Biochemist: The target is a DUF669 domain-containing protein: MVLLPKVFVPSEAETSSFDPIPAGWYEAEIIKSALKDTNDKQGKYISFVFRVLDGEHKSRQIFANLNIVNKSEIAVKIANGDLKAICKAVGLNEDEELEDTVDLHNIPMAIKVTVKAETAQWPAKNEIKGYKSLDDSPLD

The starting nanobody, numbered sequentially, is: QVQLQESGGGLVQAGGSLRLSCAASGSTESPKWMGWYRQAPGKQREFVAISRKSNDLSAGSVKGRFTISRDNAKNTVYLQMNSLEPEDTAVYYCNVRLSGKKYWGQGTQVTVSA

Modelled complex:
Amino acid sequence: MVLLPKVFVPSEAETSSFDPIPAGWYEAEIIKSALKDTNDKQGKYISFVFRVLDGEHKSRQIFANLNIVNKSEIAVKIANGDLKAICKAVGLNEDEELEDTVDLHNIPMAIKVTVKAETAQWPAKNEIKGYKSLDDSPLD
Amino acid sequence: QVQLQESGGGLVQAGGSLRLSCAASGSTESPKWMGWYRQAPGKQREFVAISRKSNDLSAGSVKGRFTISRDNAKNTVYLQMNSLEPEDTAVYYCNVRLSGKKYWGQGTQVTVSA
């Protein structure tokens, strides 16, 4: 006989918190950022961690990687466009320099979340496909 | 050592006003930005307002009622809170970007009674 130290209720326990949240727009903020090398060491990306701030999926974390140094010119253009959208979403003026991504942290914005389907190699996951200020967002 | 001195909280009736202040000391550098966050019991901390060199930004829930301002000579940020509502009840935290780090105040309680 094994008595649990407190009552366990299966429906109250968190199951995999890594299941994707539904596609849509969410209010979120950046809580962490870091500059990292790609696995092959030939590029660099900014790793952002977003935390959902409201709704049914409050506190869920979603990662975004912006390939700011990459042999693909298209990847760099996408990453620079995303970074520009993030800066605008937190209210930085167009001519304001960004020296440290910590200055983007903890300011709410709207993020467009999608679900990338499971593949043979990877489970289904969330991706971020857009960033807007809350004043400009479709959130209601 | 950077230190933050918050003041101005208290108890007020709905419709009333309070003015919070937060003075940063212990550095010769001016803060890059200064701002306010709040946390109600049982809730996550939420953004209220930030004053940056180029502009100010306020959360939608307080827009038109709260005004952030700075006195750069004193490294002090203010939050003028007007038309207070019971849902504004929270601990208000100063948050300051100074010398490459972020600093948090100890918080000041604001209580708005119906």
């Amino acid at each position: 006989m094994v008595l649990l130290p407190k009552v366990f209720v299966p429906s109250e326990a968190e199951t995999s918190s890594f299941d994707p949240i539904p596609a849509g727009w969410y209010e979120a903020e950046i809580i962490k950022s870091a500059l990292k090398d790609t696995n092959d060491k030939q590029g660099k990306y900014i790793s952002f961690v977003f935390r959902v701030l409201d709704g049914e999926h409050k506190s869920r974390q979603i990662f975004a990687n912006l390939n700011i140094v990459n042999k693909s010119e298209i990847a760099v253009k996408i990453a620079n466009g995303d970074l520009k959208a993030i800066c605008k979403a937190v209210g930085l003026n167009e001519d304001e320099e960004l020296e440290d991504t910590v200055d983007l942290h903890n300011i709410p914005m709207a993020i467009k979340v999608t679900v990338k389907a499971e593949t043979a190699q990877w489970p289904a996951k969330n991706e971020i496909k857009g960033y807007k200020s809350l004043d400009d967002s479709p959130l209601d | 050592q950077v230190q933050l001195q918050e003041s101005g909280g208290g108890l007020v009736q709905a419709g009333g006003s309070l003015r919070l202040s937060c003075a940063a000391s212990g550095s010769t550098e001016s803060p890059k930005w200064m701002g306010w966050y709040r946390q109600a019991p049982g809730k996550q901390r939420e953004f209220v307002a930030i004053s940056r060199k180029s502009n100010d930004l306020s959360a939608g829930s307080v827009k038109g009622r709260f005004t952030i301002s700075r006195d750069n000579a004193k490294n002090t940020v203010y939050l003028q809170m007007n038309s207070l509502e019971p849902e504004d009840t929270a601990v208000y935290y100063c948050n300051v970007r100074l010398s490459g780090k972020k600093y948090w105040g100890q918080g000041t309680q604001v209580t708005v009674s119906a």

Structural biologist: All structures and binding effects here are predicted by computation, not measured.

Biochemist: What happens when the nanobody takes Lys32Arg, Asn55Gly and Arg97Ser?

Structural biologist: Lys32 in CDR1 forms a salt bridge with target Asp103, as does Arg97 in CDR3, which also pairs with Asp100. Asn55 in CDR2 hydrogen-bonds to the target's Gly91 backbone. Predicted affinity falls sharply, and no reliable pose emerges. Losing a positive charge beside those aspartates may contribute.

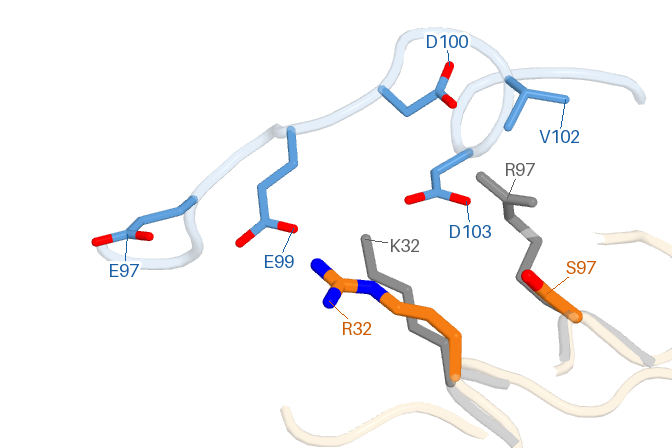
Lys32Arg and Arg97Ser overlaid near target Asp100 and Asp103, with old side chains gray, new ones orange and target residues blue. Only one of the repeated predictions is pictured each time, with dashes for its possible hydrogen bonds; some don't hold up in repeat predictions, and the text doesn't count them.

Biochemist: And Lys32Glu, Ser54Met and Leu57Phe?

Structural biologist: Lys32 pairs with target Asp103, Ser54 hydrogen-bonds to Glu96, and Leu57 grazes Val90 and Ile107. Predicted affinity falls steeply, leaving the placement uncertain. Glutamate could be repelled by this acidic surface.

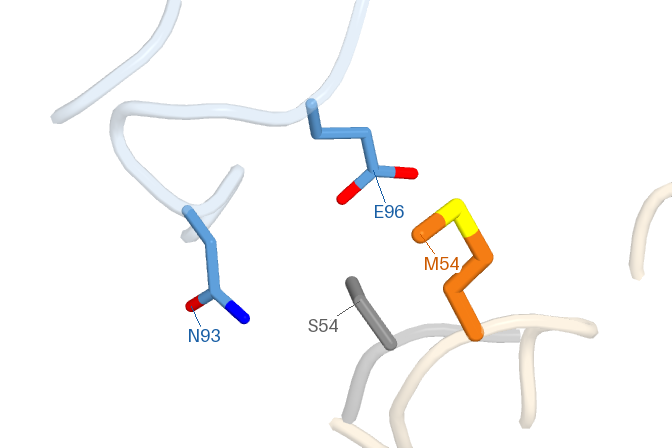
Ser54Met overlaid near target Asn93 and Glu96.

Biochemist: How about Trp33Arg, Arg52Tyr and Asn55Ser?

Structural biologist: Trp33 hydrogen-bonds to target Asp103, while Arg52 and Asn55 bond to the backbone around Gly91. Predicted affinity rises, making this the template, the design that further steps build on.

The pose shifts. Arg33 bonds to the target backbone at Asp103 and His105. Tyr52 lies against Leu92 and Glu96 and bonds to Asp103, while Ser55 bonds to Asn93 and Glu96. The nanobody's Lys32 switches to target Glu99, and Arg97 loses its salt bridges. Tyrosine plausibly suits this mixed site because it offers both a nonpolar ring and a hydroxyl, though the mutations share the credit.

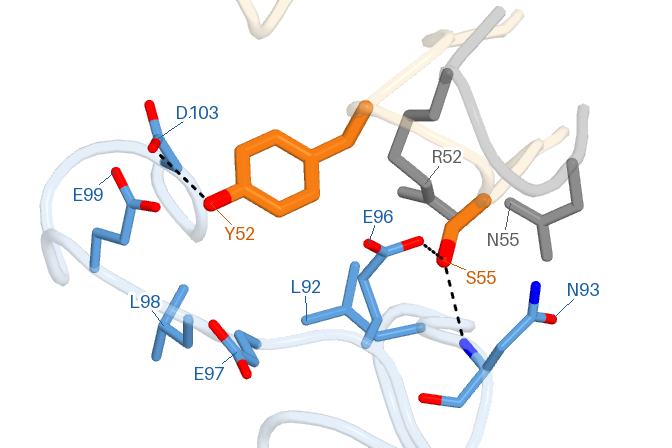
Arg52Tyr and Asn55Ser with target Leu92, Asn93, Glu96 and Asp103.

Biochemist: What do Tyr52Trp, Ser54Gly and Leu57Ile do?

Structural biologist: Tyr52 spans target Leu92, Glu96 and Asp103, Ser54 bonds to Glu96, and Leu57 rests on Val90, Gly91 and Ile107. Predicted affinity falls a long way, without a dependable pose. Removing hydroxyls and loosening CDR2 with glycine may both hurt.

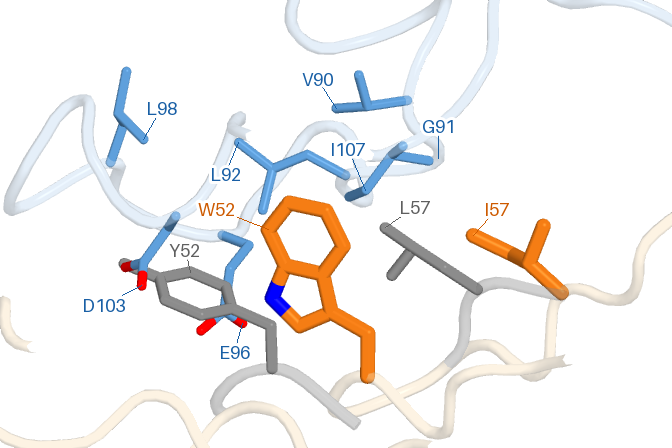
Tyr52Trp and Leu57Ile near target Val90, Leu92 and Ile107.

Biochemist: Next, Arg33Phe, Ile50Val and Ser54Arg?

Structural biologist: Arg33 holds the target backbone at Asp103 and His105, Ile50 contacts Ile107, and Ser54 bonds to Glu96. Here predicted affinity rises, and the template takes all three.

Phe33 leans on target Asp103, and Val50 only brushes Ile107. Arg54 gains a salt bridge to Asp95, and Arg97 now bonds to the His105 backbone. These gains may outweigh the contacts given up.

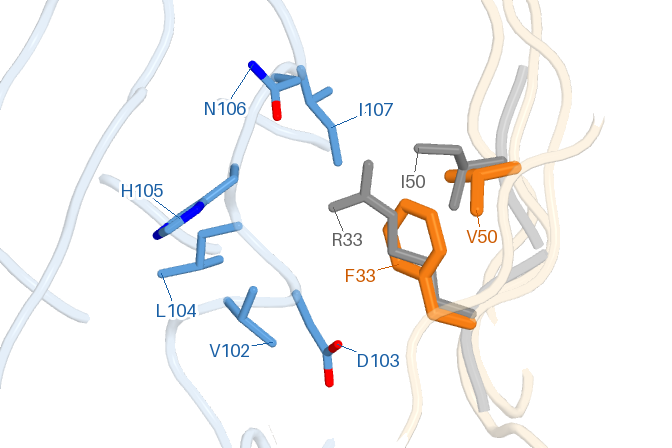
Arg33Phe and Ile50Val near target Asp103, His105 and Ile107.

Biochemist: What follows from Val50Ser, Tyr52Lys and Arg54Ala?

Structural biologist: Val50 skims target Ile107, Tyr52 covers Leu92 and bonds to Glu97 and Asp103, and Arg54 pairs with Asp95. There is a large fall in predicted affinity and no settled pose, perhaps because the ring and salt bridge disappear together.

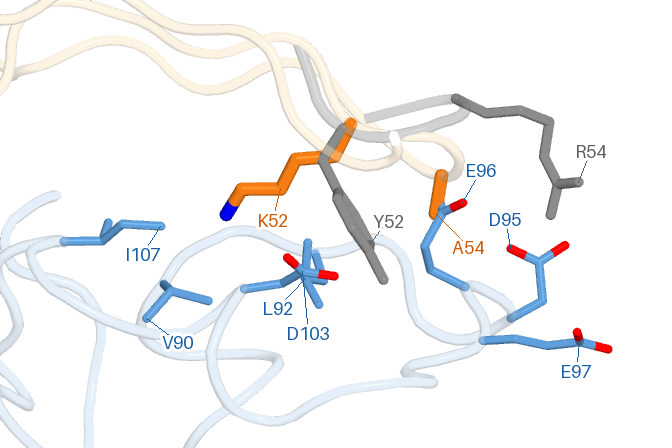
Tyr52Lys and Arg54Ala overlaid near target Leu92, Asp95 and Asp103.

Biochemist: And Tyr52Trp with Arg97Lys and Lys102Ile?

Structural biologist: Tyr52 bonds to target Glu97 and Asp103, Arg97 to the Val102 and His105 backbone, and Lys102 to His105 and Asn106. Predicted affinity falls heavily. The nanobody moves, Trp52 and Ile102 find no stable partners, and Lys97 just reaches target Ile107. Isoleucine cannot supply the lysine's hydrogen bonds, which may help unseat CDR3.

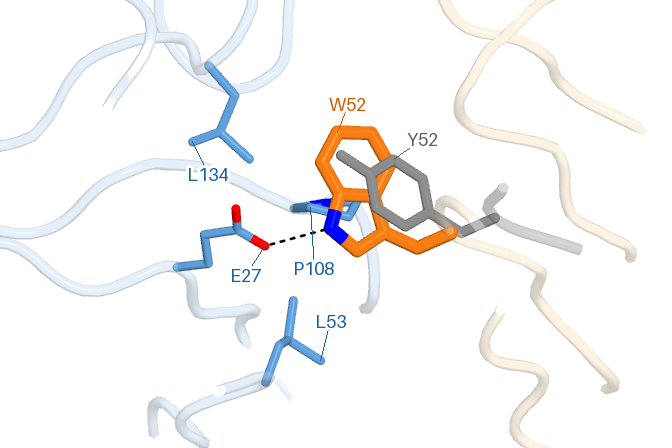
Tyr52Trp, with the old binder overlaid on the new pose, near target Glu27, Leu53, Pro108 and Leu134.

Biochemist: What about Arg54Pro, Gly100Leu and Lys102Tyr?

Structural biologist: Arg54 pairs with target Asp95, Gly100 sits lightly against Asp100 and Val102, and Lys102 bonds to His105 and Asn106. Predicted affinity falls sharply, with no trustworthy pose. Positive charge is lost, and proline may distort CDR2.

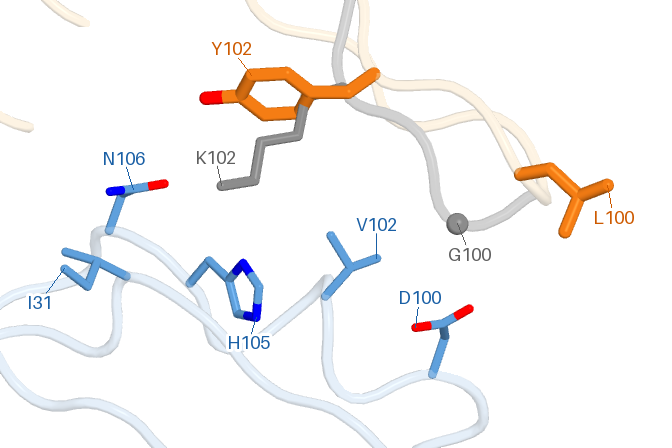
Lys102Tyr and Gly100Leu overlaid near target Asp100, Val102 and His105.

Biochemist: How do Phe33Arg, Tyr52Trp and Ser55His fare?

Structural biologist: Phe33 and Tyr52 both touch target Asp103, and Ser55 bonds to Asn93. Predicted affinity falls far, and the pose is unresolved. Arg33 has been accommodated before, so I suspect the added bulk in CDR2.

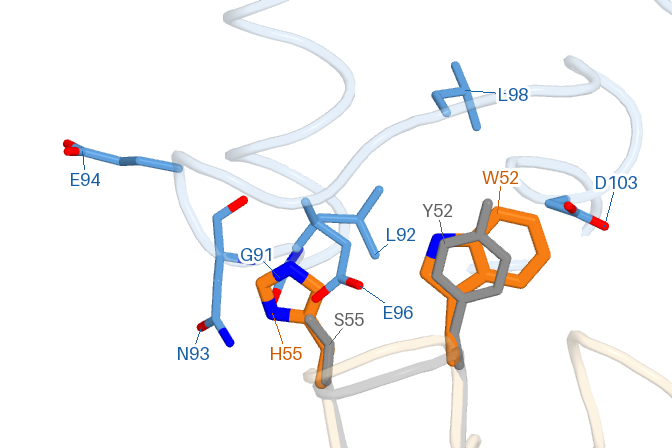
Tyr52Trp and Ser55His overlaid near target Leu92, Asn93 and Glu96.

Biochemist: And Phe33Leu, Ser55Glu and Arg97Met?

Structural biologist: Phe33 rests on target Asp103, Ser55 bonds to Asn93, and Arg97 to the Val102 and His105 backbone. The fall in predicted affinity is large, with no clear placement. Methionine lacks arginine's hydrogen-bond donors, and Glu55 would face an acidic loop.

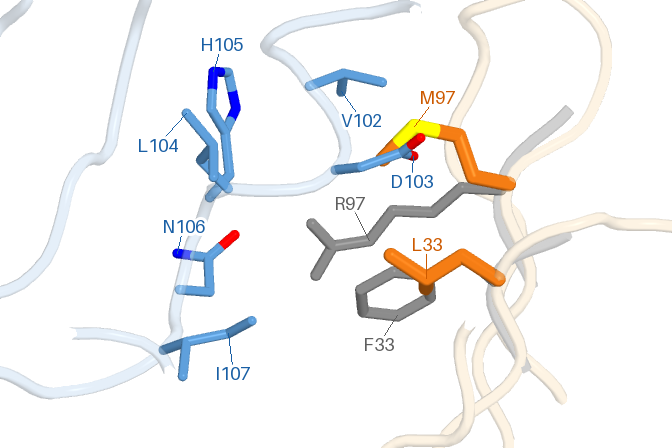
Arg97Met and Phe33Leu overlaid near target Val102, Asp103 and His105.

Biochemist: What comes of Lys53Phe, Ser55Gly and Arg97Lys?

Structural biologist: Lys53 pairs with target Glu99 and bonds to the Glu97 backbone. Ser55 holds Asn93, and Arg97 holds Val102 and His105. Predicted affinity falls steeply, and no convincing pose remains. CDR2 probably misses its charge and hydroxyl.

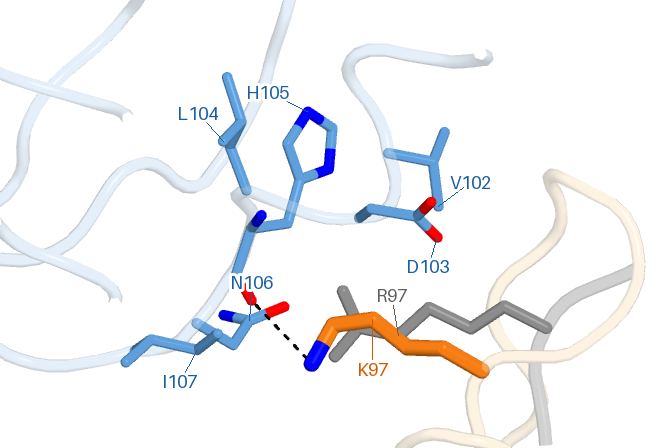
Arg97Lys near target Val102, Asp103 and His105.

Biochemist: And Leu57Ile, Arg97Lys and Gly100Asn?

Structural biologist: Leu57 covers target Val90, Gly91 and Leu92, Arg97 bonds to Val102 and His105, and Gly100 grazes Asp100 and Val102. Predicted affinity falls markedly. Ile57 retains only target Gly91, Lys97 still bonds to His105, and Asn100 adds little. The nanobody's Lys102 also loses contacts, so even conservative swaps seem able to loosen both loops.

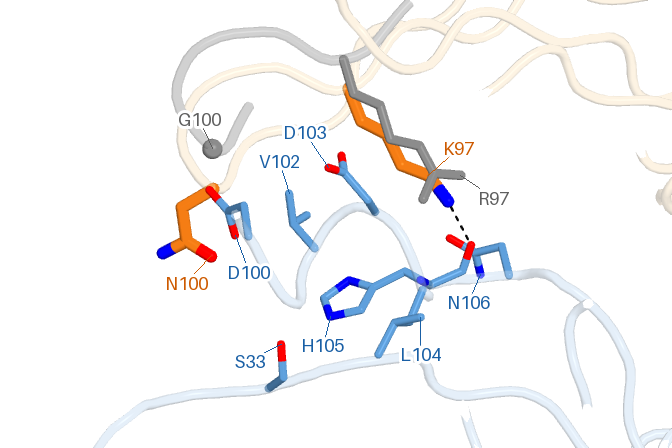
Arg97Lys and Gly100Asn near target Asp100, Val102 and His105.

Biochemist: What of Phe33Lys, Ser55His and Leu57Met?

Structural biologist: Phe33 touches target Asp103, Ser55 bonds to Asn93, and Leu57 lies along Val90 to Leu92. Predicted affinity falls greatly, without a credible pose. Histidine may crowd the serine's site, but no contacts confirm that.

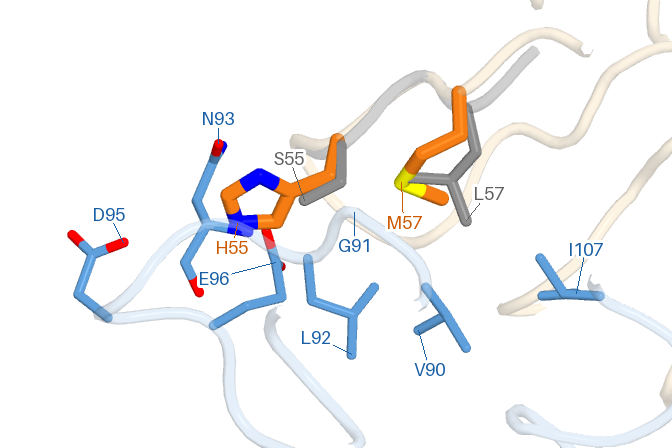
Leu57Met and Ser55His overlaid near target Val90, Leu92 and Asn93.

Biochemist: How about Phe33Arg, Val50Ile and Arg97His?

Structural biologist: Phe33 meets target Asp103, Val50 skims Ile107, and Arg97 bonds to the Val102 and His105 backbone. Predicted affinity rises, and this becomes the template.

Arg33 regains its backbone bonds to target Asp103 and His105 and joins Ile50 against Ile107. His97 touches Val102 and bonds to Asp103, which Tyr52 no longer hydrogen-bonds. Arg54 now bonds through its backbone to Asn93 and Glu96, without the Asp95 salt bridge. Fuller cover of Ile107 and complementary donors at 33 and 97 could explain the gain.

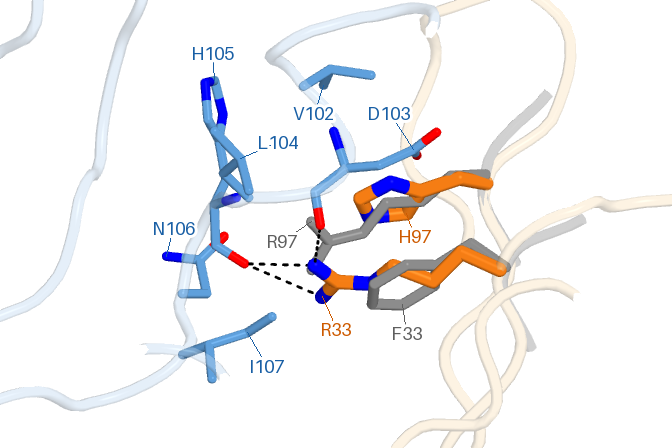
Phe33Arg and Arg97His with target Val102, Asp103, His105 and Ile107.

Biochemist: And Lys32Arg, Arg33Met and Tyr52Asn?

Structural biologist: Lys32 pairs with target Glu99, Arg33 bonds to Asp103 and His105, and Tyr52 lies across Leu92, Glu96 and Asp103. Predicted affinity falls sharply, leaving the pose in doubt. Losing both arginine's donors and tyrosine's ring is a likely cause.

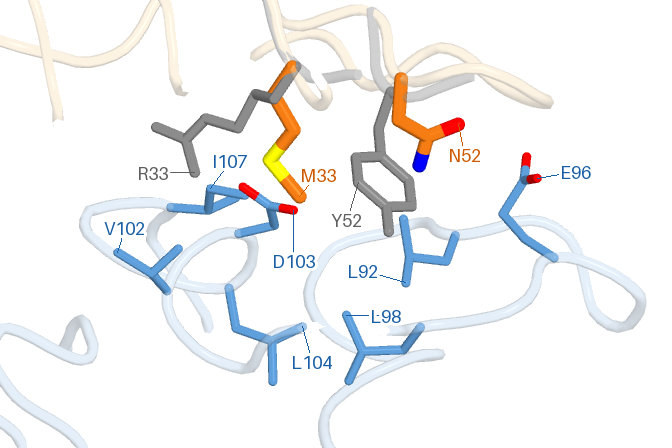
Arg33Met and Tyr52Asn overlaid near target Leu92, Glu96 and Asp103.

Biochemist: What happens with Tyr52Trp, Leu57Lys and His97Ile?

Structural biologist: Tyr52 covers target Leu92 and bonds to Glu97, Leu57 touches Val90, Gly91 and Ile107, and His97 bonds to Asp103. Predicted affinity holds about level, so the template stays.

Trp52 reaches target Val90 and Ile107 and bonds to the Asp103 backbone. Lys57 bonds to Ser133 and pairs with Asp135, while Ile97 keeps only Val102. Gains and losses appear to cancel, so tryptophan can fit at 52 in some settings.

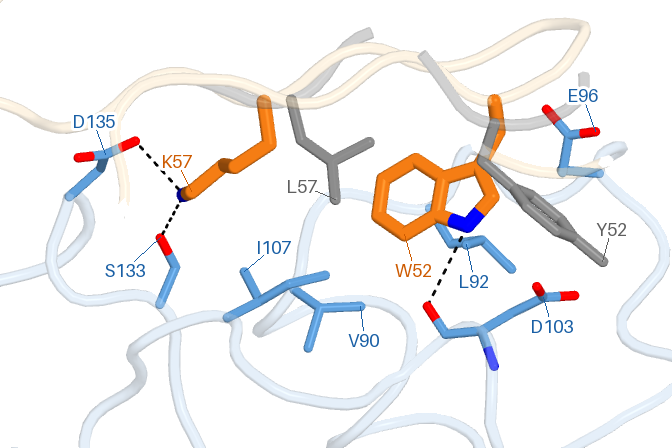
Tyr52Trp and Leu57Lys with target Val90, Ile107, Ser133 and Asp135.

Biochemist: Which design is best overall?

Structural biologist: The one carrying Trp33Arg, Arg52Tyr, Ser54Arg, Asn55Ser and Arg97His. Its predicted affinity is far above the start's, and its interface is modelled with confidence: QVQLQESGGGLVQAGGSLRLSCAASGSTESPKRMGWYRQAPGKQREFVAISYKRSDLSAGSVKGRFTISRDNAKNTVYLQMNSLEPEDTAVYYCNVHLSGKKYWGQGTQVTVSA

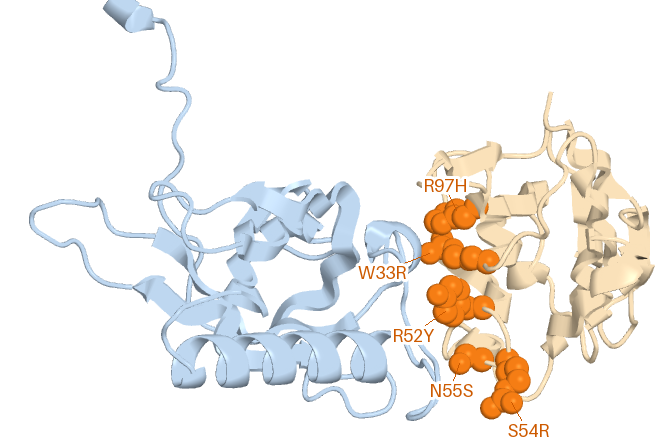
The final complex, with the target pale blue, the binder pale orange and side chains that differ from the start as orange spheres.

Biochemist: So what does this target want from a binder?

Structural biologist: The predictions favor positive charges and hydrogen-bond donors along its acidic surface, with nonpolar cover for Val90, Leu92 and Ile107. On the nanobody, that means an aromatic ring at 52, Ile50 and Leu57 for packing, and a small serine at 55 beside target Asn93 and Glu96. Lys32 and Lys53 pair with target Glu99, and Arg54 sits by the acidic loop. Arg33, His97 and Lys102 supply hydrogen bonds along target Asp103 to Asn106. In the framework, Tyr37, Phe47 and Lys63 meet target Asn106, Pro108 and Asp135, respectively.

The predictions disfavor combinations that add negative charge, remove the ring at 52, replace Ser55 or Lys102, or put lysine at 97. Since every step combines mutations, each single preference remains an inference.